Target, Ficolin-1-like from Diabrotica virgifera virgifera: MQTRGGGWTVVQRRIDGSVDFYRDRREYKFGFGDLNGEHWLGLENLYHLTAFKDNQLLVELVDKDGIIAYALYNSFAIGSELEDYYLNTLKGYSGDAGDSLTYHLGQKFTTKDLDLDQYSGNCAELELGAWWYNACYQSNLNGKFRNMFRTEAYSDKGINWFSFRNDKYFLSQTRMLVRPKF

Starting nanobody, numbered sequentially along the chain: QVQLVESGGGSVQAGGSLRLSCAASGQTSSIVYMGWFRQAPGKEREGVAALNVRTGFTYYADSVKGRFTVSLDNAKNTVYLQMNSLKPEDTALYYCAAEVSDRDSDDDVPVWKYWGQGTQVTVSA

All structures and binding effects here are computed predictions, not experimental measurements.

## Step 1: Val111Pro

Computed against the starting design, Val111Pro is flat for binding. This CDR3 valine lies against a target loop at Thr151, Glu152 and Ala153. Proline keeps Thr151 and Glu152 and trades Ala153 for Tyr154, while binder Arg103 picks up target Ile67. One small nonpolar side chain seems to serve as well as the other, and the starting design remains the incumbent.

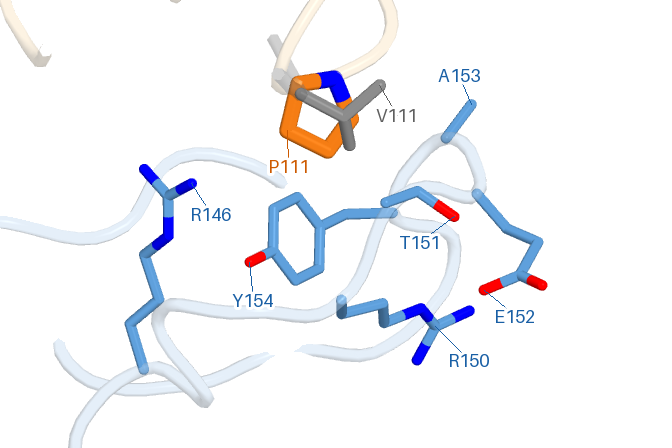
Val111Pro, with the old side chain in gray, the new one in orange, and target residues including Thr151, Glu152, Ala153 and Tyr154 in blue. Throughout, dashed lines are the polar contacts of just the one model drawn; the text follows the consensus of the predictions, so the two can differ.

## Step 2: Val111Ile

If Val111Ile is introduced, binding is predicted to stay about the same. Isoleucine adds a carbon to valine's branched shape, yet it holds on to only Ala153 of the target loop. Losing target Thr151 and Glu152 at no evident cost suggests that this packing is worth little. Valine stays.

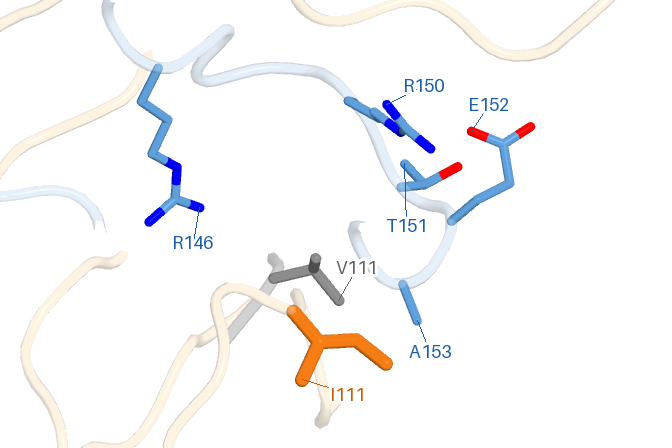
Val111Ile beside target Thr151, Glu152 and Ala153.

## Step 3: Val111Leu

By the model's reckoning, the Val111Leu variant is as good a binder as the incumbent. Leucine leans on target Tyr154 and makes a main-chain hydrogen bond with the backbone of target Thr151, and binder Arg103 settles against target Arg165. Position 111 looks indifferent to which of these nonpolar shapes it carries, and the edit is not kept.

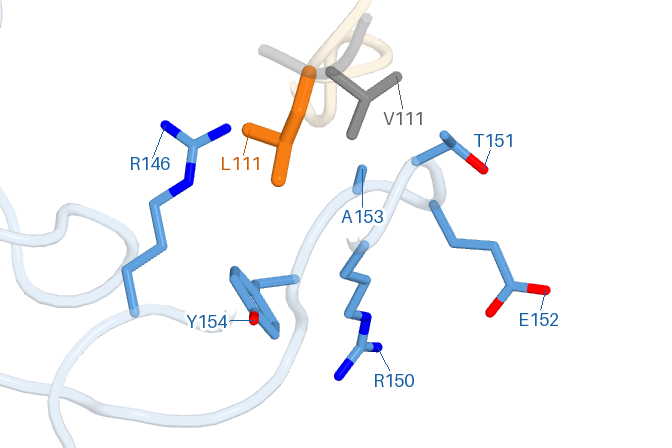
Val111Leu near target Thr151, Ala153 and Tyr154.

## Step 4: Tyr59Arg

With Tyr59Arg, predicted affinity is greatly diminished. In the incumbent, this CDR2 tyrosine rests on target Asp16, Phe145 and Met148. Arginine could in principle pair with the aspartate, but the model can no longer place the binder reliably. A flexible, charged chain is probably a poor substitute for a ring beside phenylalanine and methionine. Tyrosine stays.

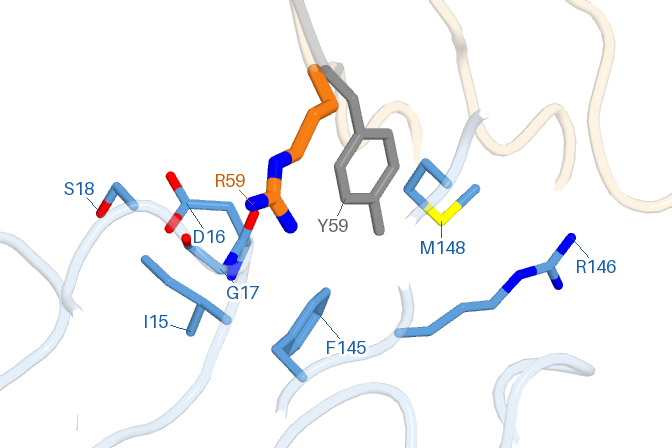
Tyr59Arg laid onto the incumbent's pose, with target Asp16, Phe145 and Met148.

## Step 5: Asp108Glu

For Asp108Glu, the computed effect on binding is neutral. The CDR3 aspartate has no lasting contact with the target, whereas glutamate, a methylene longer, reaches target Ala153. Touching an alanine gives the carboxylate no charged partner, which may be why the extra reach buys nothing. The incumbent stands.

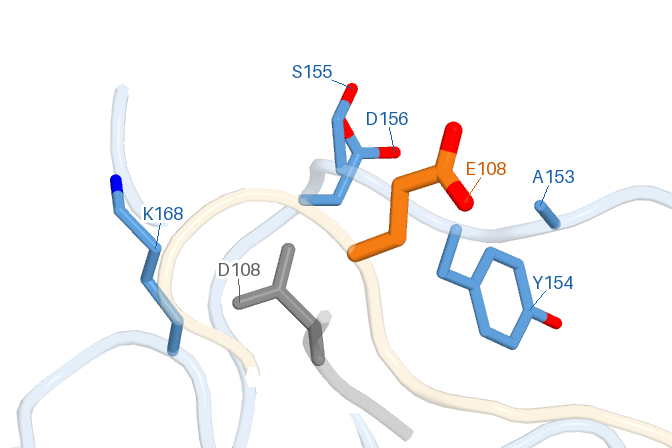
Asp108Glu with target Ala153, Tyr154 and Lys168.

## Step 6: Glu99Asp

If Glu99Asp goes into the binder, binding is expected to weaken. Glu99, in CDR3, forms salt bridges with target Lys64 and Arg146. Aspartate keeps the charge but draws it back toward the main chain, and the variant has no well-defined binding mode. I infer that the acid needs glutamate's length to reach these basic residues. Glutamate stays.

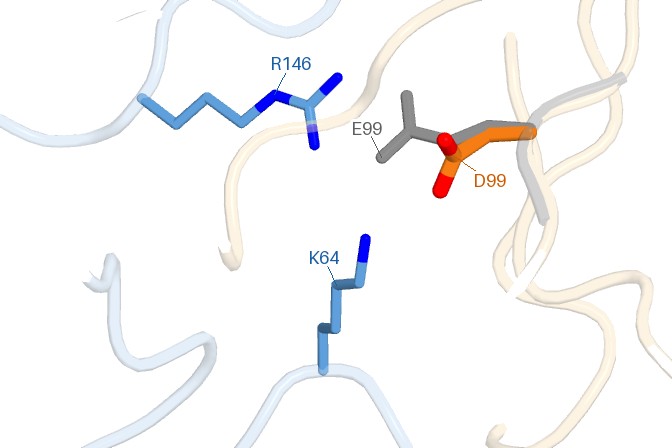
Glu99Asp superimposed on the incumbent's pose, with target Lys64 and Arg146.

## Step 7: Glu99Trp

The model makes the Glu99Trp variant a far weaker binder than the incumbent. Tryptophan removes the charge that pairs with target Lys64 and Arg146 and adds considerable bulk. An indole can stack against such cations, but no dependable pose emerges to suggest that it does here. The lost salt bridges are a likely cause, perhaps with crowding, and the edit is dropped.

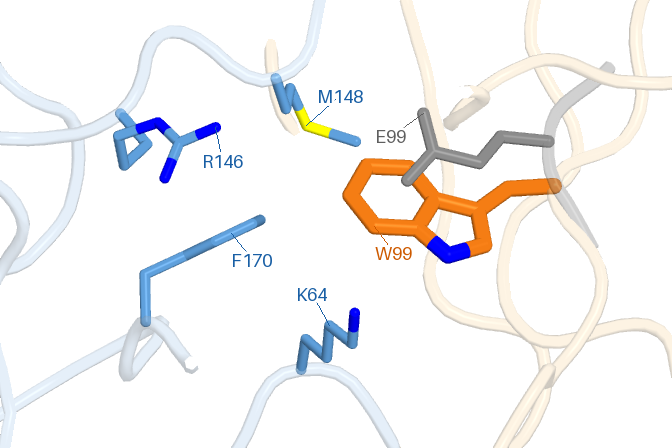
Glu99Trp among target Lys64, Arg146, Met148 and Phe170.

## Step 8: Phe57Tyr + Glu99Trp

With Phe57Tyr + Glu99Trp, modelled affinity falls far below the incumbent's. Phe57, in CDR2, sits against target Ile15, and tyrosine adds a hydroxyl to that ring. The variant's placement is uncertain. Since Glu99Trp, which removes the salt bridges to target Lys64 and Arg146, causes a large drop alone, we learn little about tyrosine at 57. Neither edit is kept.

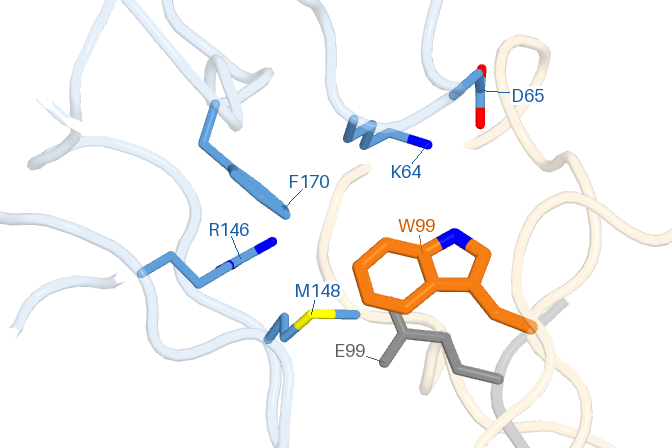
Glu99Trp in the double variant, with target Lys64, Asp65 and Arg146.

## Step 9: Tyr33Glu

Computed against the incumbent, Tyr33Glu is strongly negative for binding. The CDR1 tyrosine lies along target Lys64 and Met148. An acid near that lysine is chemically plausible, but the model finds no convincing arrangement for the complex. The long side chains of lysine and methionine probably need a broad face to lie against, which glutamate lacks. Tyr33 stays.

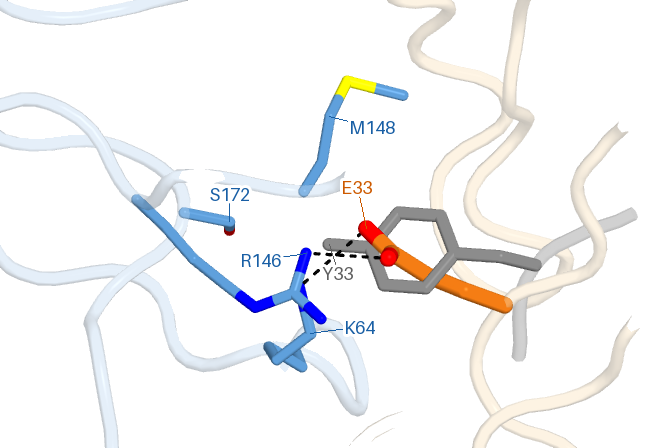
Tyr33Glu with target Lys64, Arg146 and Met148.

## Step 10: Tyr59Leu

If Tyr59Leu is introduced, predicted binding weakens sharply. Leucine keeps hydrophobic character where the tyrosine meets target Asp16, Phe145 and Met148, yet the binder again lacks a trustworthy pose. Taken with the arginine result, this suggests that the patch needs the size and flatness of an aromatic ring. The incumbent is unchanged.

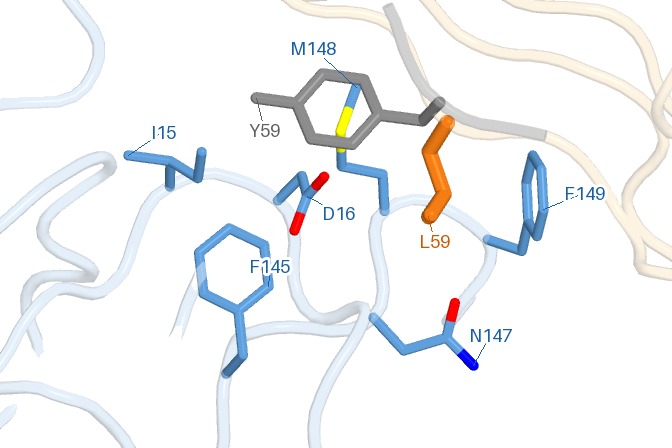
Tyr59Leu near target Asp16, Phe145 and Met148.

## Step 11: Arg54Ser + Tyr59Trp

By the model's reckoning, Arg54Ser + Tyr59Trp gives a stronger binder than the incumbent. In CDR2, Arg54 gives up its packing and salt bridge with target Asp65, and serine only grazes target Lys64, Asp65 and Gly66. Tryptophan preserves the tyrosine's packing on target Asp16, Phe145 and Met148 and adds a hydrogen bond to the Asp16 backbone.

A larger aromatic face with an NH donor is an attractive explanation, but the edits arrive together and neither can claim the credit. Both are carried forward in the new incumbent.

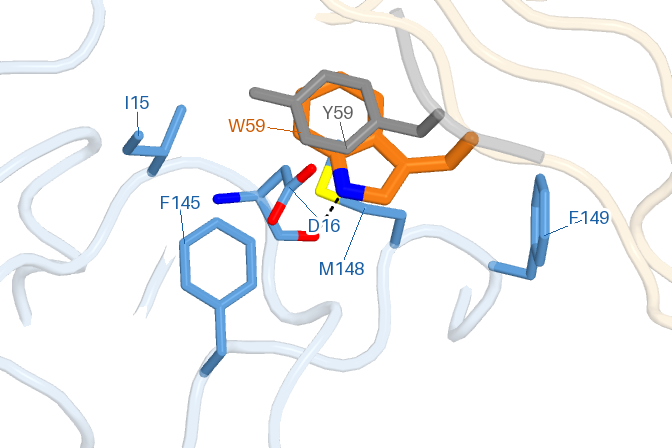
Tyr59Trp with target Asp16, Phe145, Met148 and Phe149.

## Step 12: Arg103Glu + Trp112Tyr

With Arg103Glu + Trp112Tyr, predicted affinity is much reduced. In the incumbent's CDR3, Arg103 forms a salt bridge with target Asp65 while lying near the like charge of target Arg165. Binder Trp112 hydrogen-bonds to the backbone of target Met148 and rests on target Thr151.

Glutamate might suit Arg165 but would repel Asp65, and tyrosine may not reproduce the indole's hydrogen bond. The variant has no settled pose, and the two effects cannot be separated. Both edits are discarded.

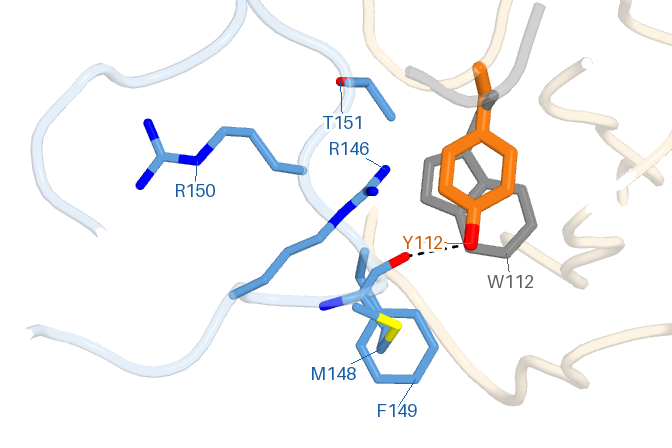
Trp112Tyr beside target Met148, Phe149 and Thr151.

## Step 13: Asp108Asn

The computed outcome for Asp108Asn is flat. In this incumbent the aspartate only brushes target Lys168, and the neutral amide finds no regular partner. Elsewhere, binder Val109 gains packing on target Tyr154, while binder Asp102 loses a salt bridge to target Lys64. The charge at 108 appears dispensable, but the edit is not adopted.

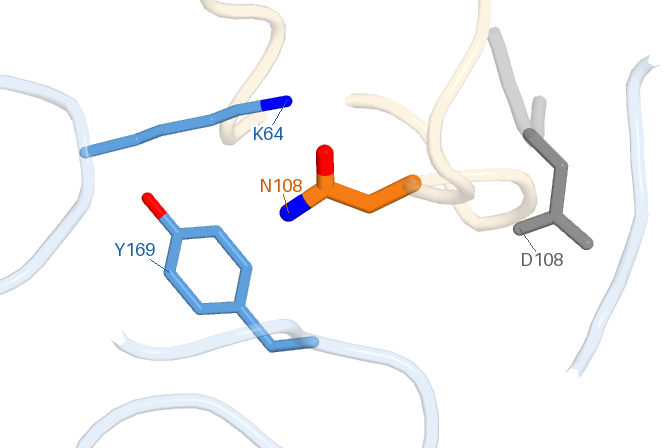
Asp108Asn, with the incumbent laid onto the new pose and target Lys64 and Tyr169 drawn.

## Step 14: Ala50Thr

If Ala50Thr is introduced, binding is predicted to improve. This CDR2 position touches target Phe149 both before and after, but threonine offers the ring more surface. The new contacts appear elsewhere: binder Trp59 now reaches Phe149 too, and binder Tyr33 meets target Arg146. The slightly larger, branched residue plausibly tightens the fit around it. Thr50 joins Ser54 and Trp59 in the incumbent.

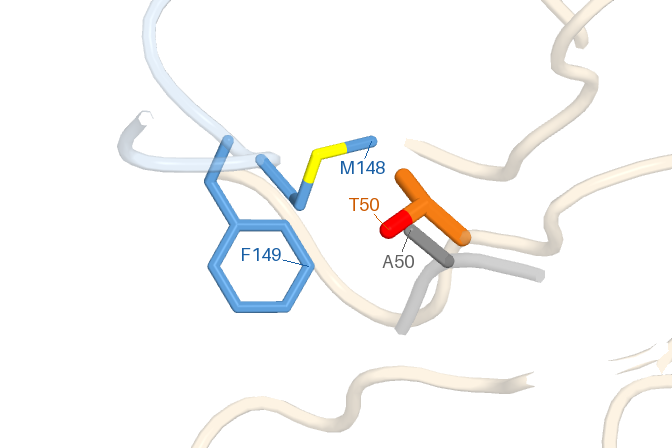
Ala50Thr with target Met148 and Phe149.

## Step 15: Ser101Arg + Asp108Tyr

The model rates the Ser101Arg + Asp108Tyr variant about as good a binder as the incumbent. At CDR3 position 101, a hydrogen bond to target Asp65 gives way to simple packing, while the new Tyr108 lies against target Arg165 and Tyr169.

Other contacts shift as well. Binder Val100 gains a backbone hydrogen bond to target Lys64, and binder Val109 and Pro110 meet target Ala153 and Arg146, respectively. Binder Val32 leaves target Asp65, and binder Val111 leaves target Arg146 and Thr151. Gains and losses seem to cancel, and neither edit is kept.

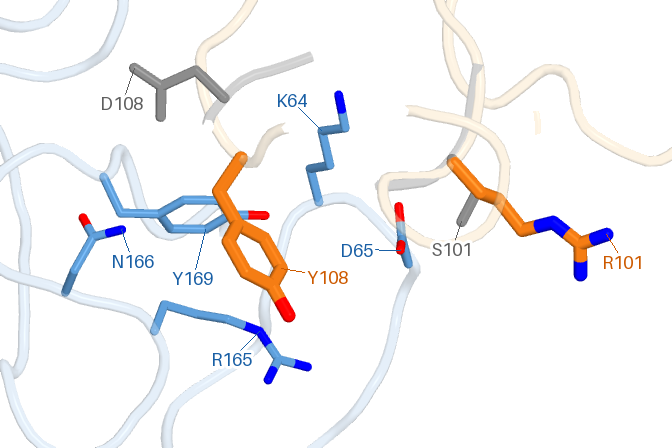
Ser101Arg + Asp108Tyr, with the incumbent laid onto the new pose, near target Asp65, Arg165 and Tyr169.

## Step 16: Arg103Ser

With Arg103Ser, modelled affinity drops steeply. In the current incumbent, Arg103 lies against target Arg165, so serine removes a pairing of like charges, yet the binder can no longer be placed with confidence. These contacts do not fully explain so large a loss. Arginine's long reach may matter, as may its access to target Asp65, seen in earlier incumbents. Arginine stays.

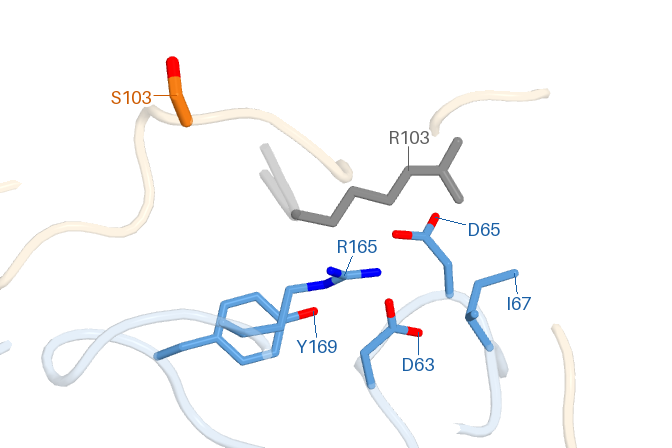
Arg103Ser laid onto the incumbent's pose, with target Asp65, Ile67 and Arg165.

## Step 17: Ser101Ala

Computed against the incumbent, Ser101Ala is negative for binding. Removing the hydroxyl removes the hydrogen bond to target Asp65, leaving alanine in only glancing contact with target Lys64 and Asp65. That bond probably contributes. Arginine loses it without a net penalty in step 15, but it packs against Asp65 and comes with a second edit, either of which could compensate. Serine stays.

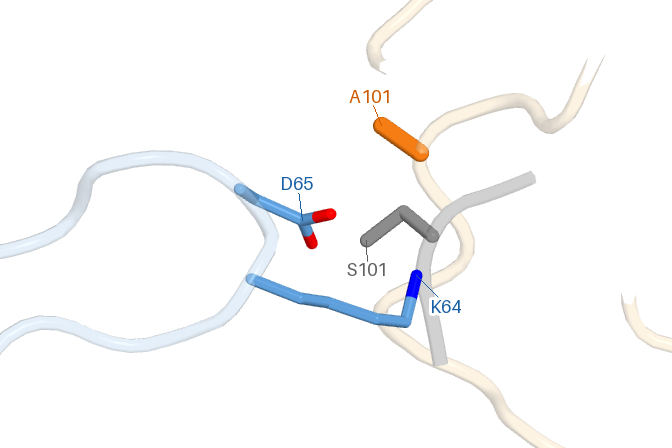
Ser101Ala beside target Lys64 and Asp65.

## Step 18: Phe57Thr

If Phe57Thr goes into the binder, binding is expected to strengthen. The phenyl ring's packing on target Ile15 disappears, and threonine merely skims target Asp16 and Gln173. The local contacts do not account for the gain, although a smaller, polar residue may sit more easily beside those polar neighbours. The edit is kept.

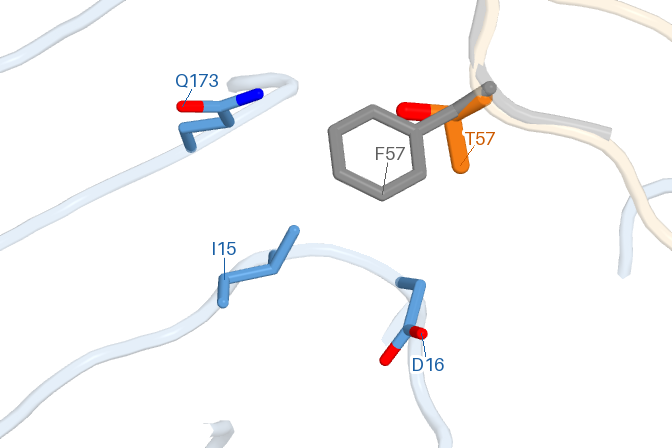
Phe57Thr with target Ile15, Asp16 and Gln173.

## The final design and what the target wants

The best design carries Ala50Thr + Arg54Ser + Phe57Thr + Tyr59Trp. It is predicted to bind far better than the starting nanobody, with a confidently modelled interface.

Final sequence: QVQLVESGGGSVQAGGSLRLSCAASGQTSSIVYMGWFRQAPGKEREGVATLNVSTGTTWYADSVKGRFTVSLDNAKNTVYLQMNSLKPEDTALYYCAAEVSDRDSDDDVPVWKYWGQGTQVTVSA

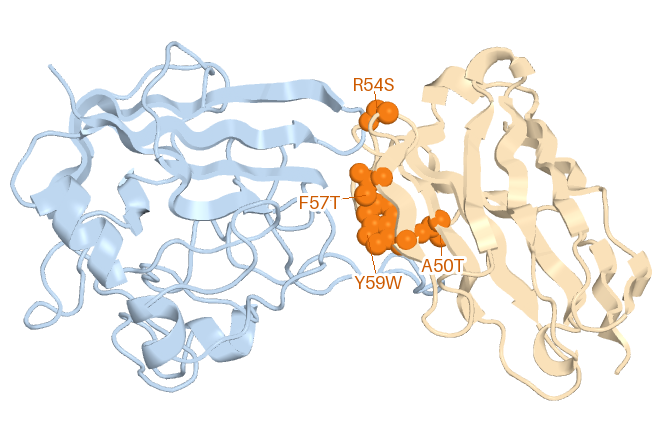
The whole final complex, with the target in pale blue, the binder in pale orange and the side chains that differ from the start as orange spheres.

The predictions favor a binder that covers the target's hydrophobic patch at Phe145, Met148 and Phe149. That means a large aromatic at binder position 59, where tryptophan also bonds to the backbone of target Asp16, along with threonine at 50 and tyrosine at 33. The binder's framework residues Phe37 and Trp115 rest on nearby target Thr151, though neither is tested.

Around target Lys64, Asp65, Arg146 and Arg165, the predictions favor precise polar partners: glutamate at binder position 99, serine's hydroxyl at 101 and arginine at 103, despite its positively charged neighbour. Threonine is preferred to phenylalanine at binder position 57, and serine is acceptable at 54, at least alongside Trp59. The edits tried at 108 and 111 rearrange contacts without predicted gain.

The changes to avoid, on these predictions, are replacing the binder's ring at 59 with a charged or aliphatic chain, putting an acid at 33, shortening or removing the acid at 99, and trimming 101 to alanine or 103 to serine.